Student: The target is a nucleotidyltransferase domain-containing protein from Bacillota. Where does the minibinder sit on it?

Target: MNAQTNEIPQQYREDIDKALRILKAEGCTEVYLFGSLAEGRFNEGSDIDLAVKGCPKGKYYKIFGKLLMELNHSVDLIDLDRKNDFVRYIEQEGALLYVQ

Starting binder: PLPKLSAAEARRQLAELRDRAAAEGREVFDELKEVIDNPAGIYAPPRSFRRRISRYSSSRSERRLFAEALRIISRYLQ

Here is the predicted structure of the unmutated complex.
Amino acid sequence: MNAQTNEIPQQYREDIDKALRILKAEGCTEVYLFGSLAEGRFNEGSDIDLAVKGCPKGKYYKIFGKLLMELNHSVDLIDLDRKNDFVRYIEQEGALLYVQ
Amino acid sequence: PLPKLSAAEARRQLAELRDRAAAEGREVFDELKEVIDNPAGIYAPPRSFRRRISRYSSSRSERRLFAEALRIISRYLQ
């Protein structure tokens, strides 16, 4: 039995599964959660905070727009291959939950 | 795939969408317009930009407007 365990609510899991299909179909190789869902802290109206590696160059805006259109929750998307202070912070803090 | 947009066409379409957005969300469209002017610098936008989209897109109608705007940007950058 795996203690891995963050019991993400079903409506969020359905959206995360849809996001995974979209991200993989667009060519992203690794998908992570961060933020409140990754840390098990849920509020009404929590965003789905996604981070990705390996996405084809130039596709960020296309993919983000598709997620906003297709998902039922507010979504954020960051590209881990484009380093900035926030990306370095979340990688350093170990706050990323690998999904696929 | 749809044809690439010129900068002028992308600006025009983005302005039309901005006019339909609620006042508190219009700052996001101003930041998206800057992508047209400086595309190389915005492939990984800063967290403050992304948090504005998240905070102003809580309604489904606003999310659809932002999604349309991001598609315009994508067609411009294509």

Tutor: The site has a largely hydrophobic helix face around Y61, F64 and L68, a loop carrying L71 to S74, and an acidic patch including D47 and D76. The binder covers it with helices 3 and 4 and a loop. Every structure and outcome here is predicted, and none rests on a binding measurement. Each mutant is compared with the reference, the best design so far.

Student: What does P45N/R63Y do to the starting binder?

Tutor: It comes out far behind in the prediction. Binder P45 rests against target Y60, while binder R63 hydrogen-bonds to the backbone of target L71 and H73. The mutant has no reliable placement, so blaming the loss of those contacts is an inference.

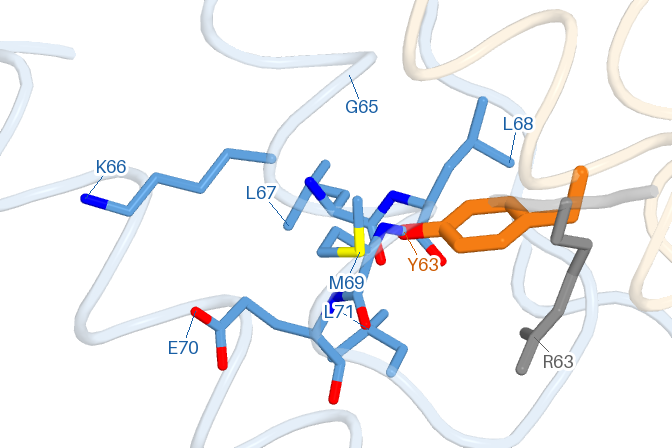
R63Y overlaid on the reference pose near target L68, M69 and L71, with the old side chain gray, the new one orange and target residues blue. These views use one predicted model apiece and draw its polar contacts as dashes; the text goes by what most predictions agree on, which may be fewer bonds.

Student: And S54D/R63M?

Tutor: The calculation strongly disfavors it. Binder S54, in helix 3, hydrogen-bonds to target D47, which would probably repel an aspartate. Methionine also lacks the side-chain donors of R63. No dependable pose emerges to test either idea.

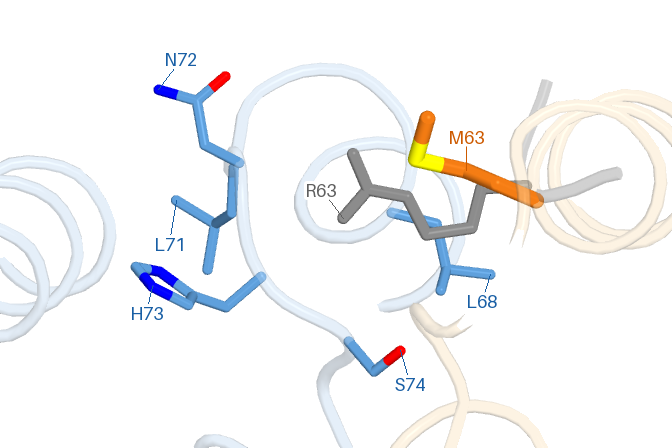
R63M overlaid on the reference pose, beside target L71, N72 and H73.

Student: How about R47K/L77F?

Tutor: The predicted effect is negative. Binder R47 lies against target F86, and binder L77 against target Y61. Charge and hydrophobicity are conserved, so shape may matter, but the new contacts are uncertain.

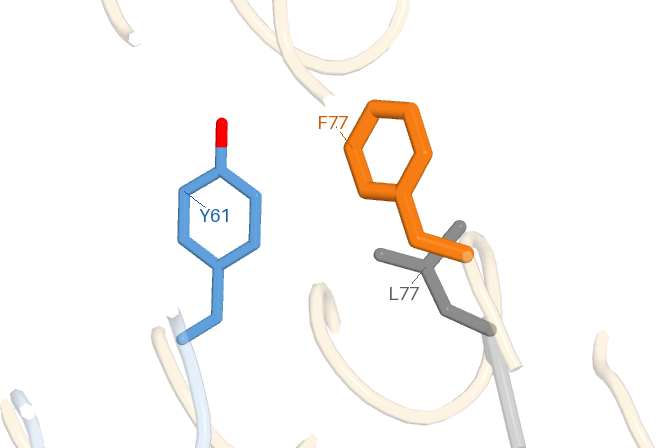
L77F beside target Y61.

Student: What about R50Q/L77F?

Tutor: This is expected to be a much weaker binder. Binder R50 forms a salt bridge with target D76 and touches target I78. The mutant cannot be placed reliably, but both L77F mutants lose and this one loses more, suggesting that the charge of R50 is valuable.

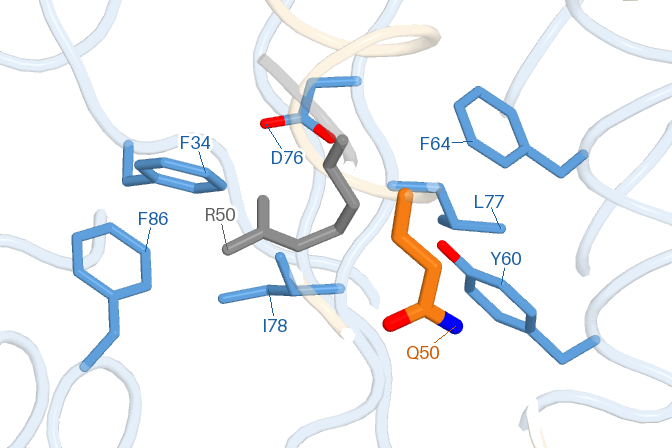
R50Q overlaid on the reference pose, near target D76 and I78.

Student: What happens with S54K/A67G?

Tutor: The modelled interface improves greatly, and this becomes the reference. Where serine made a hydrogen bond, K54 forms salt bridges with target D47 and D49 and lies against D76. In helix 4, A67 sat against target G65 and M69, which glycine only grazes. Binder S57 gains a backbone hydrogen bond to target S74, binder R71 meets target M69, and binder R63 trades its hydrogen bond to target H73 for packing. A positive charge among aspartates is a plausible cause, though neither mutation is tested alone.

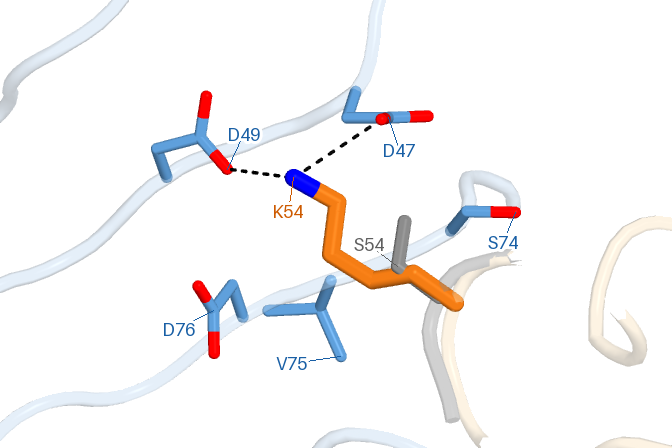
S54K with target D47, D49 and D76.

Student: From there, what does K54Q/S74Q do?

Tutor: It falls far behind in the prediction. Neutral glutamine cannot keep the salt bridges of K54, and enlarging binder S74 may crowd target Y61 and K62. Without a trustworthy pose, both explanations are tentative.

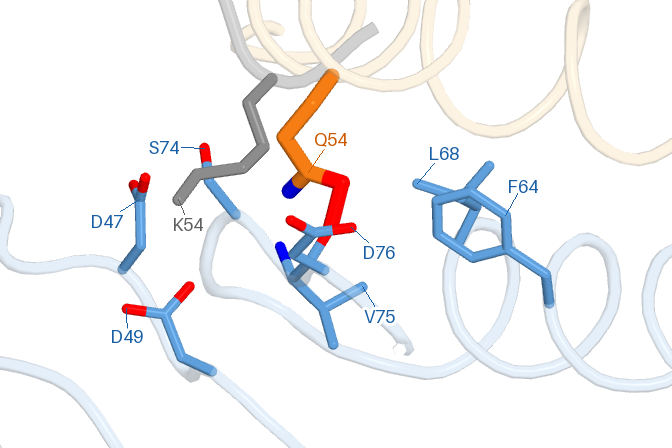
K54Q with target D47, D49 and D76.

Student: And K54R/R63E?

Tutor: The predicted effect is strongly negative. Arginine keeps the charge at binder position 54 but changes its geometry, while glutamate cannot donate R63's hydrogen bond to the backbone of target L71. Where the mutant sits is unclear.

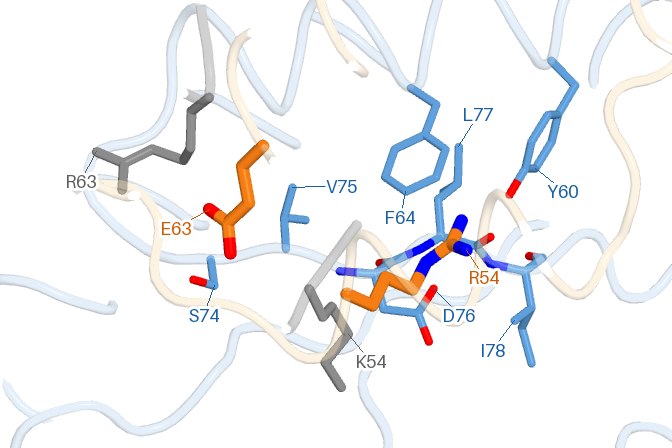
K54R/R63E overlaid on the reference pose, with target S74, V75 and D76.

Student: How does P45I/L70A fare?

Tutor: It is heavily disfavored by the calculation. Binder P45 touches target Y60 and Y61, and binder L70 covers target Y61, F64 and G65. Alanine would probably underfill that surface, and losing proline may loosen the loop, but no convincing complex shows this.

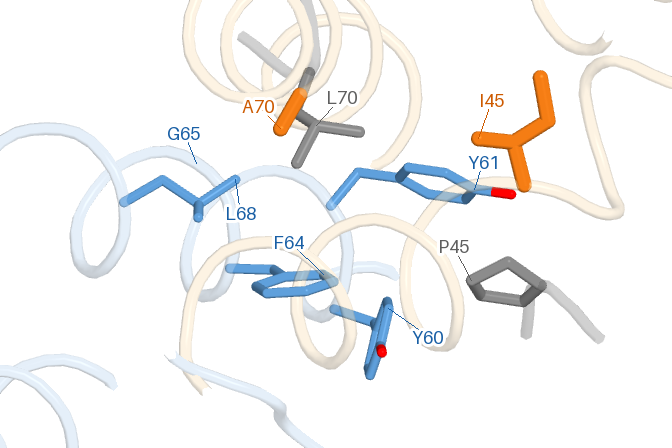
P45I/L70A overlaid on the reference pose, near target Y60, Y61 and F64.

Student: What about S58R/S74A?

Tutor: It comes out ahead in the prediction and becomes the reference. Binder loop residue S58 only brushed target S74, whereas R58 forms a salt bridge with target D47. Binder A74 keeps serine's contacts with target Y61 and K62, and binder G41 gains a backbone hydrogen bond to Y61. The added charge may help, as may alanine's preference for helices.

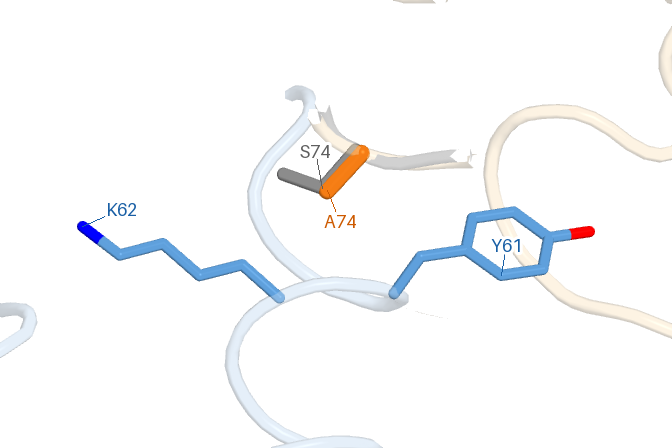
Binder S74A beside target Y61 and K62.

Student: What does F66M/I73R do on that background?

Tutor: A much weaker binder is expected. Binder F66 hardly reaches target L68, while binder I73 leans on target Y61. Arginine may suit that hydrophobic contact poorly, or F66 may support the binder's own fold; the mutant's contacts are unresolved.

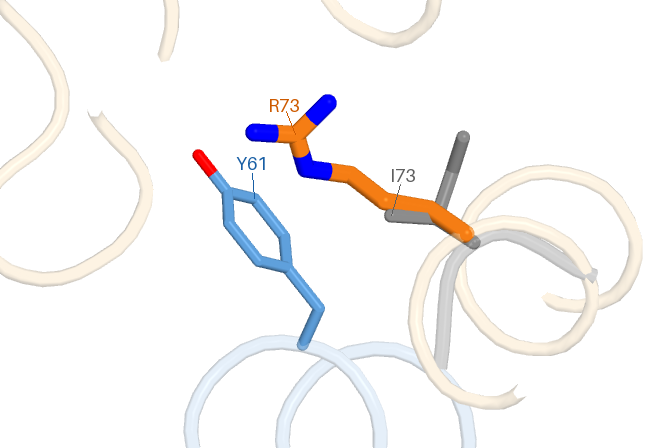
I73R beside target Y61.

Student: And A40L/G41A?

Tutor: The modelled interface deteriorates sharply. Binder position 40 has no stable target contact either way, A41 keeps the backbone hydrogen bond to target Y61, and binder L70 even gains contact with target L68. The contacts do not explain the loss.

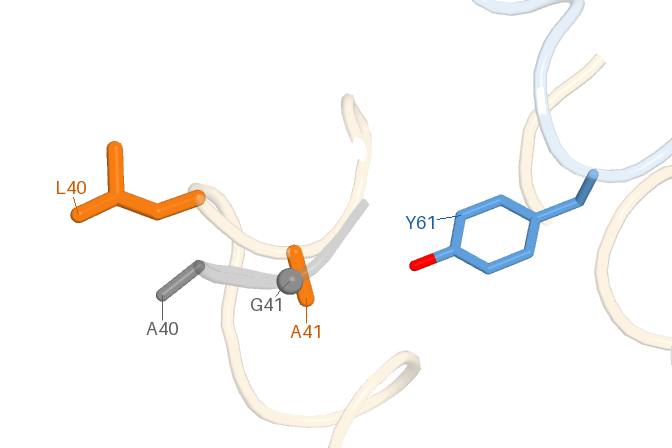
A40L/G41A near target Y61.

Student: How about R58S/L70I?

Tutor: The calculation puts it far behind. Restoring serine removes a salt bridge to target D47, and I70 keeps target Y61 and G65 but loses F64, perhaps because it branches nearer the backbone. The backbone hydrogen bonds of binder G41 and S57 also go, as does binder I53's contact with target L68.

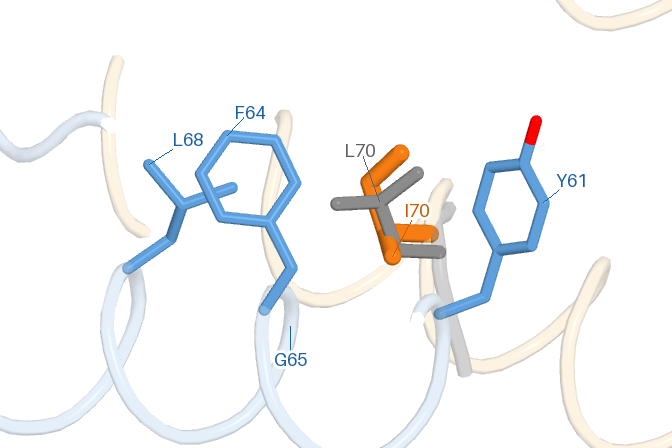
L70I with target Y61, F64 and G65.

Student: What comes of P45Y/R63V?

Tutor: Its predicted effect is large and negative. In the reference, binder R63 lies along target L68, N72 and H73 and hydrogen-bonds to the L71 backbone. Valine offers neither that reach nor that donor, and tyrosine may crowd target Y60 and Y61. The pose itself is uncertain.

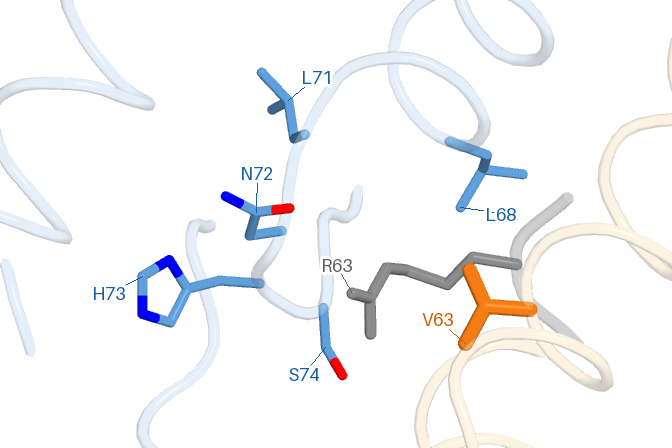
R63V with target L68, L71, N72 and H73.

Student: And P45E/L70K?

Tutor: It is expected to bind much more weakly. Both mutations put charges where nonpolar binder side chains meet the target's aromatic rings. Burying them would probably be costly, although no reliable placement confirms it.

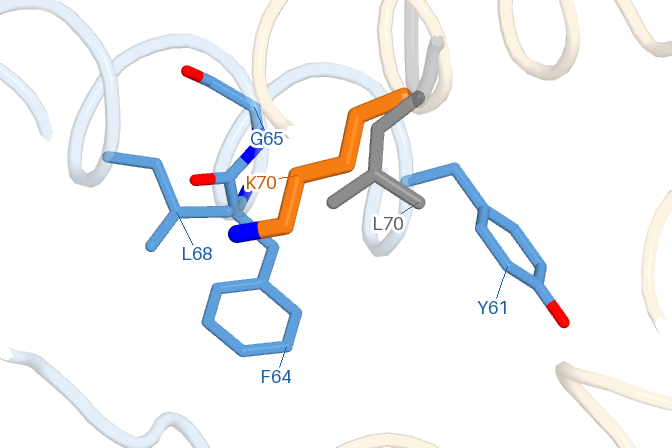
L70K overlaid on the reference pose, near target Y61, F64 and G65.

Student: What about P45V/F66Y?

Tutor: The calculation disfavors it. V45 still touches target Y60 and Y61, and Y66, like phenylalanine, only skims target L68. Binder G41 loses its hydrogen bond to target Y61, possibly because proline helped shape the loop.

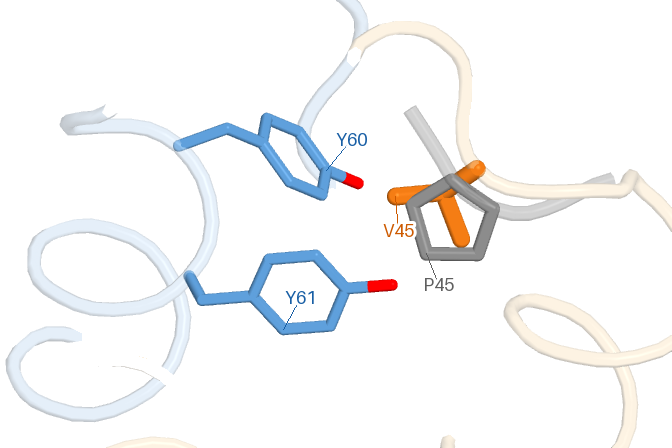
P45V beside target Y60 and Y61.

Student: How does R47M/K54M do?

Tutor: It lands far behind in the prediction. M47 retains the contact with target F86, and M54 lies against target D47 and D76, but lysine's salt bridges to D47 and D49 vanish. This suggests that the acidic patch needs charge as well as packing, though R47M may contribute.

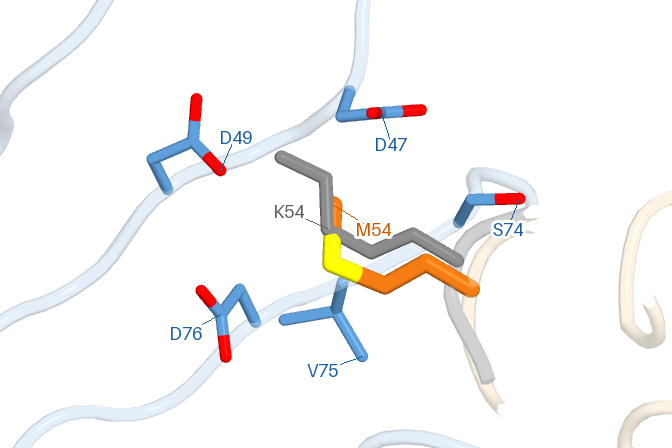
K54M with target D47, D49 and D76.

Student: And V35N/I53M?

Tutor: The calculation strongly disfavors the pair. Binder V35, in helix 2, scarcely meets target Y61, while binder I53 sits against target F64 and L68. Flexible methionine may fit less well, or asparagine may disturb the fold; there is no dependable pose to decide.

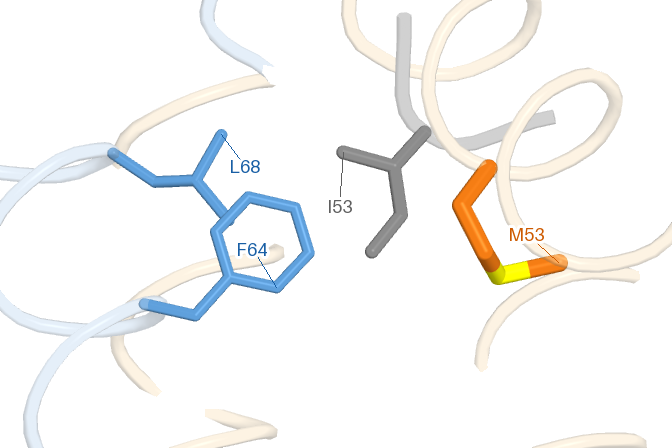
I53M beside target F64 and L68.

Student: What does R63S/L70F do?

Tutor: The modelled interface deteriorates greatly. S63 hydrogen-bonds to the backbone of target L68 but gives up arginine's contacts with the target loop. F70 adds target L68 to leucine's contacts, yet binder G41 and S57 lose their backbone hydrogen bonds. The larger ring apparently fails to compensate and may itself shift the fit.

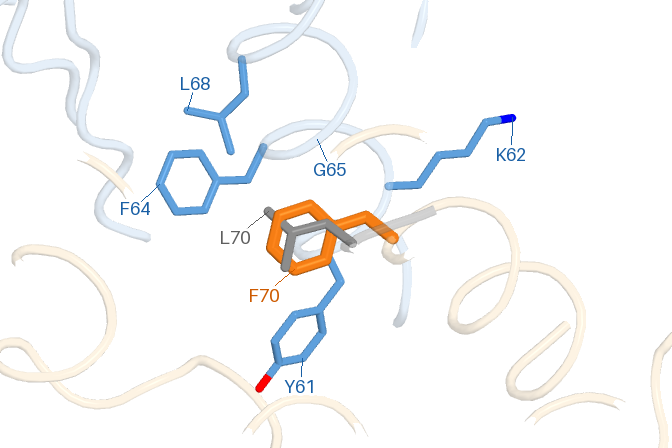
L70F with target Y61, F64, G65 and L68.

Student: And A44L/E68N?

Tutor: The predicted effect is strongly negative. Binder A44 only grazed target R82, whereas leucine presses against both Y60 and R82. However, N68 largely loses the contact that binder E68 made with target M69, and binder G41 loses its hydrogen bond. Added bulk may displace the loop.

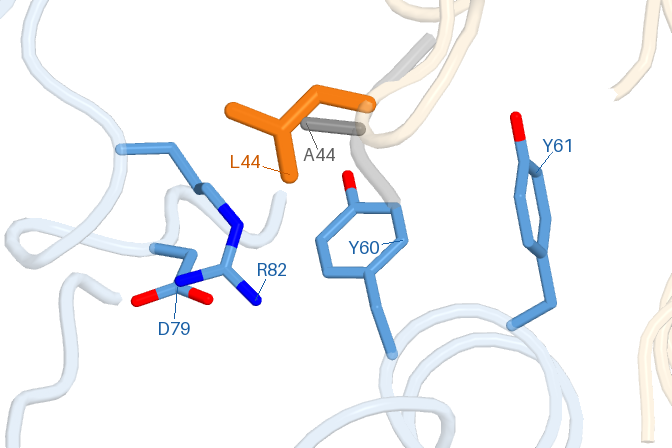
A44L with target Y60 and R82.

Student: Which design is best overall?

Tutor: The one carrying S54K/S58R/A67G/S74A, which comes out far ahead of the start in the prediction and has a confidently modelled interface.

Its sequence: PLPKLSAAEARRQLAELRDRAAAEGREVFDELKEVIDNPAGIYAPPRSFRRRIKRYSRSRSERRLFGEALRIIARYLQ

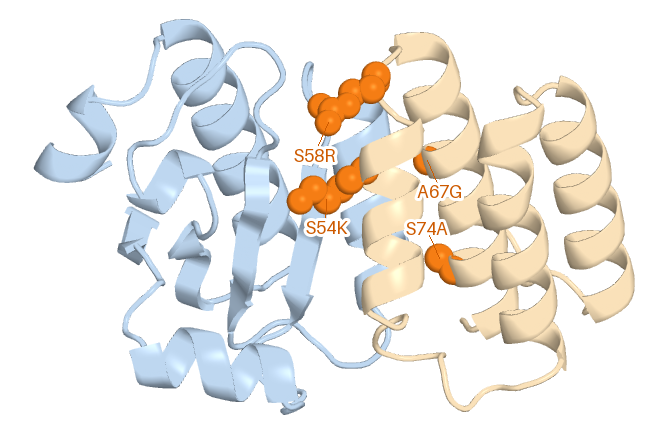
The whole final complex, with the target pale blue, the binder pale orange and side chains that differ from the start as orange spheres.

Student: So what does this target want from a binder?

Tutor: The predictions favor positive charge facing its aspartates: binder R50 at target D76, K54 at D47 and D49, and R58 at D47. On the hydrophobic face they favor fitted nonpolar side chains, with binder I53 and L70 over target F64, and binder P45, I73, A74 and L77 around target Y61. Along the target loop they favor hydrogen bonds from binder S57, R60 and the long R63.

They disfavor mutants that neutralize the charges facing the aspartates, replace R63, resize or reshape L70, put charge against the aromatic face, or add bulk to the binder loop around G41. Because the mutations come in pairs, each preference at a single position remains an inference.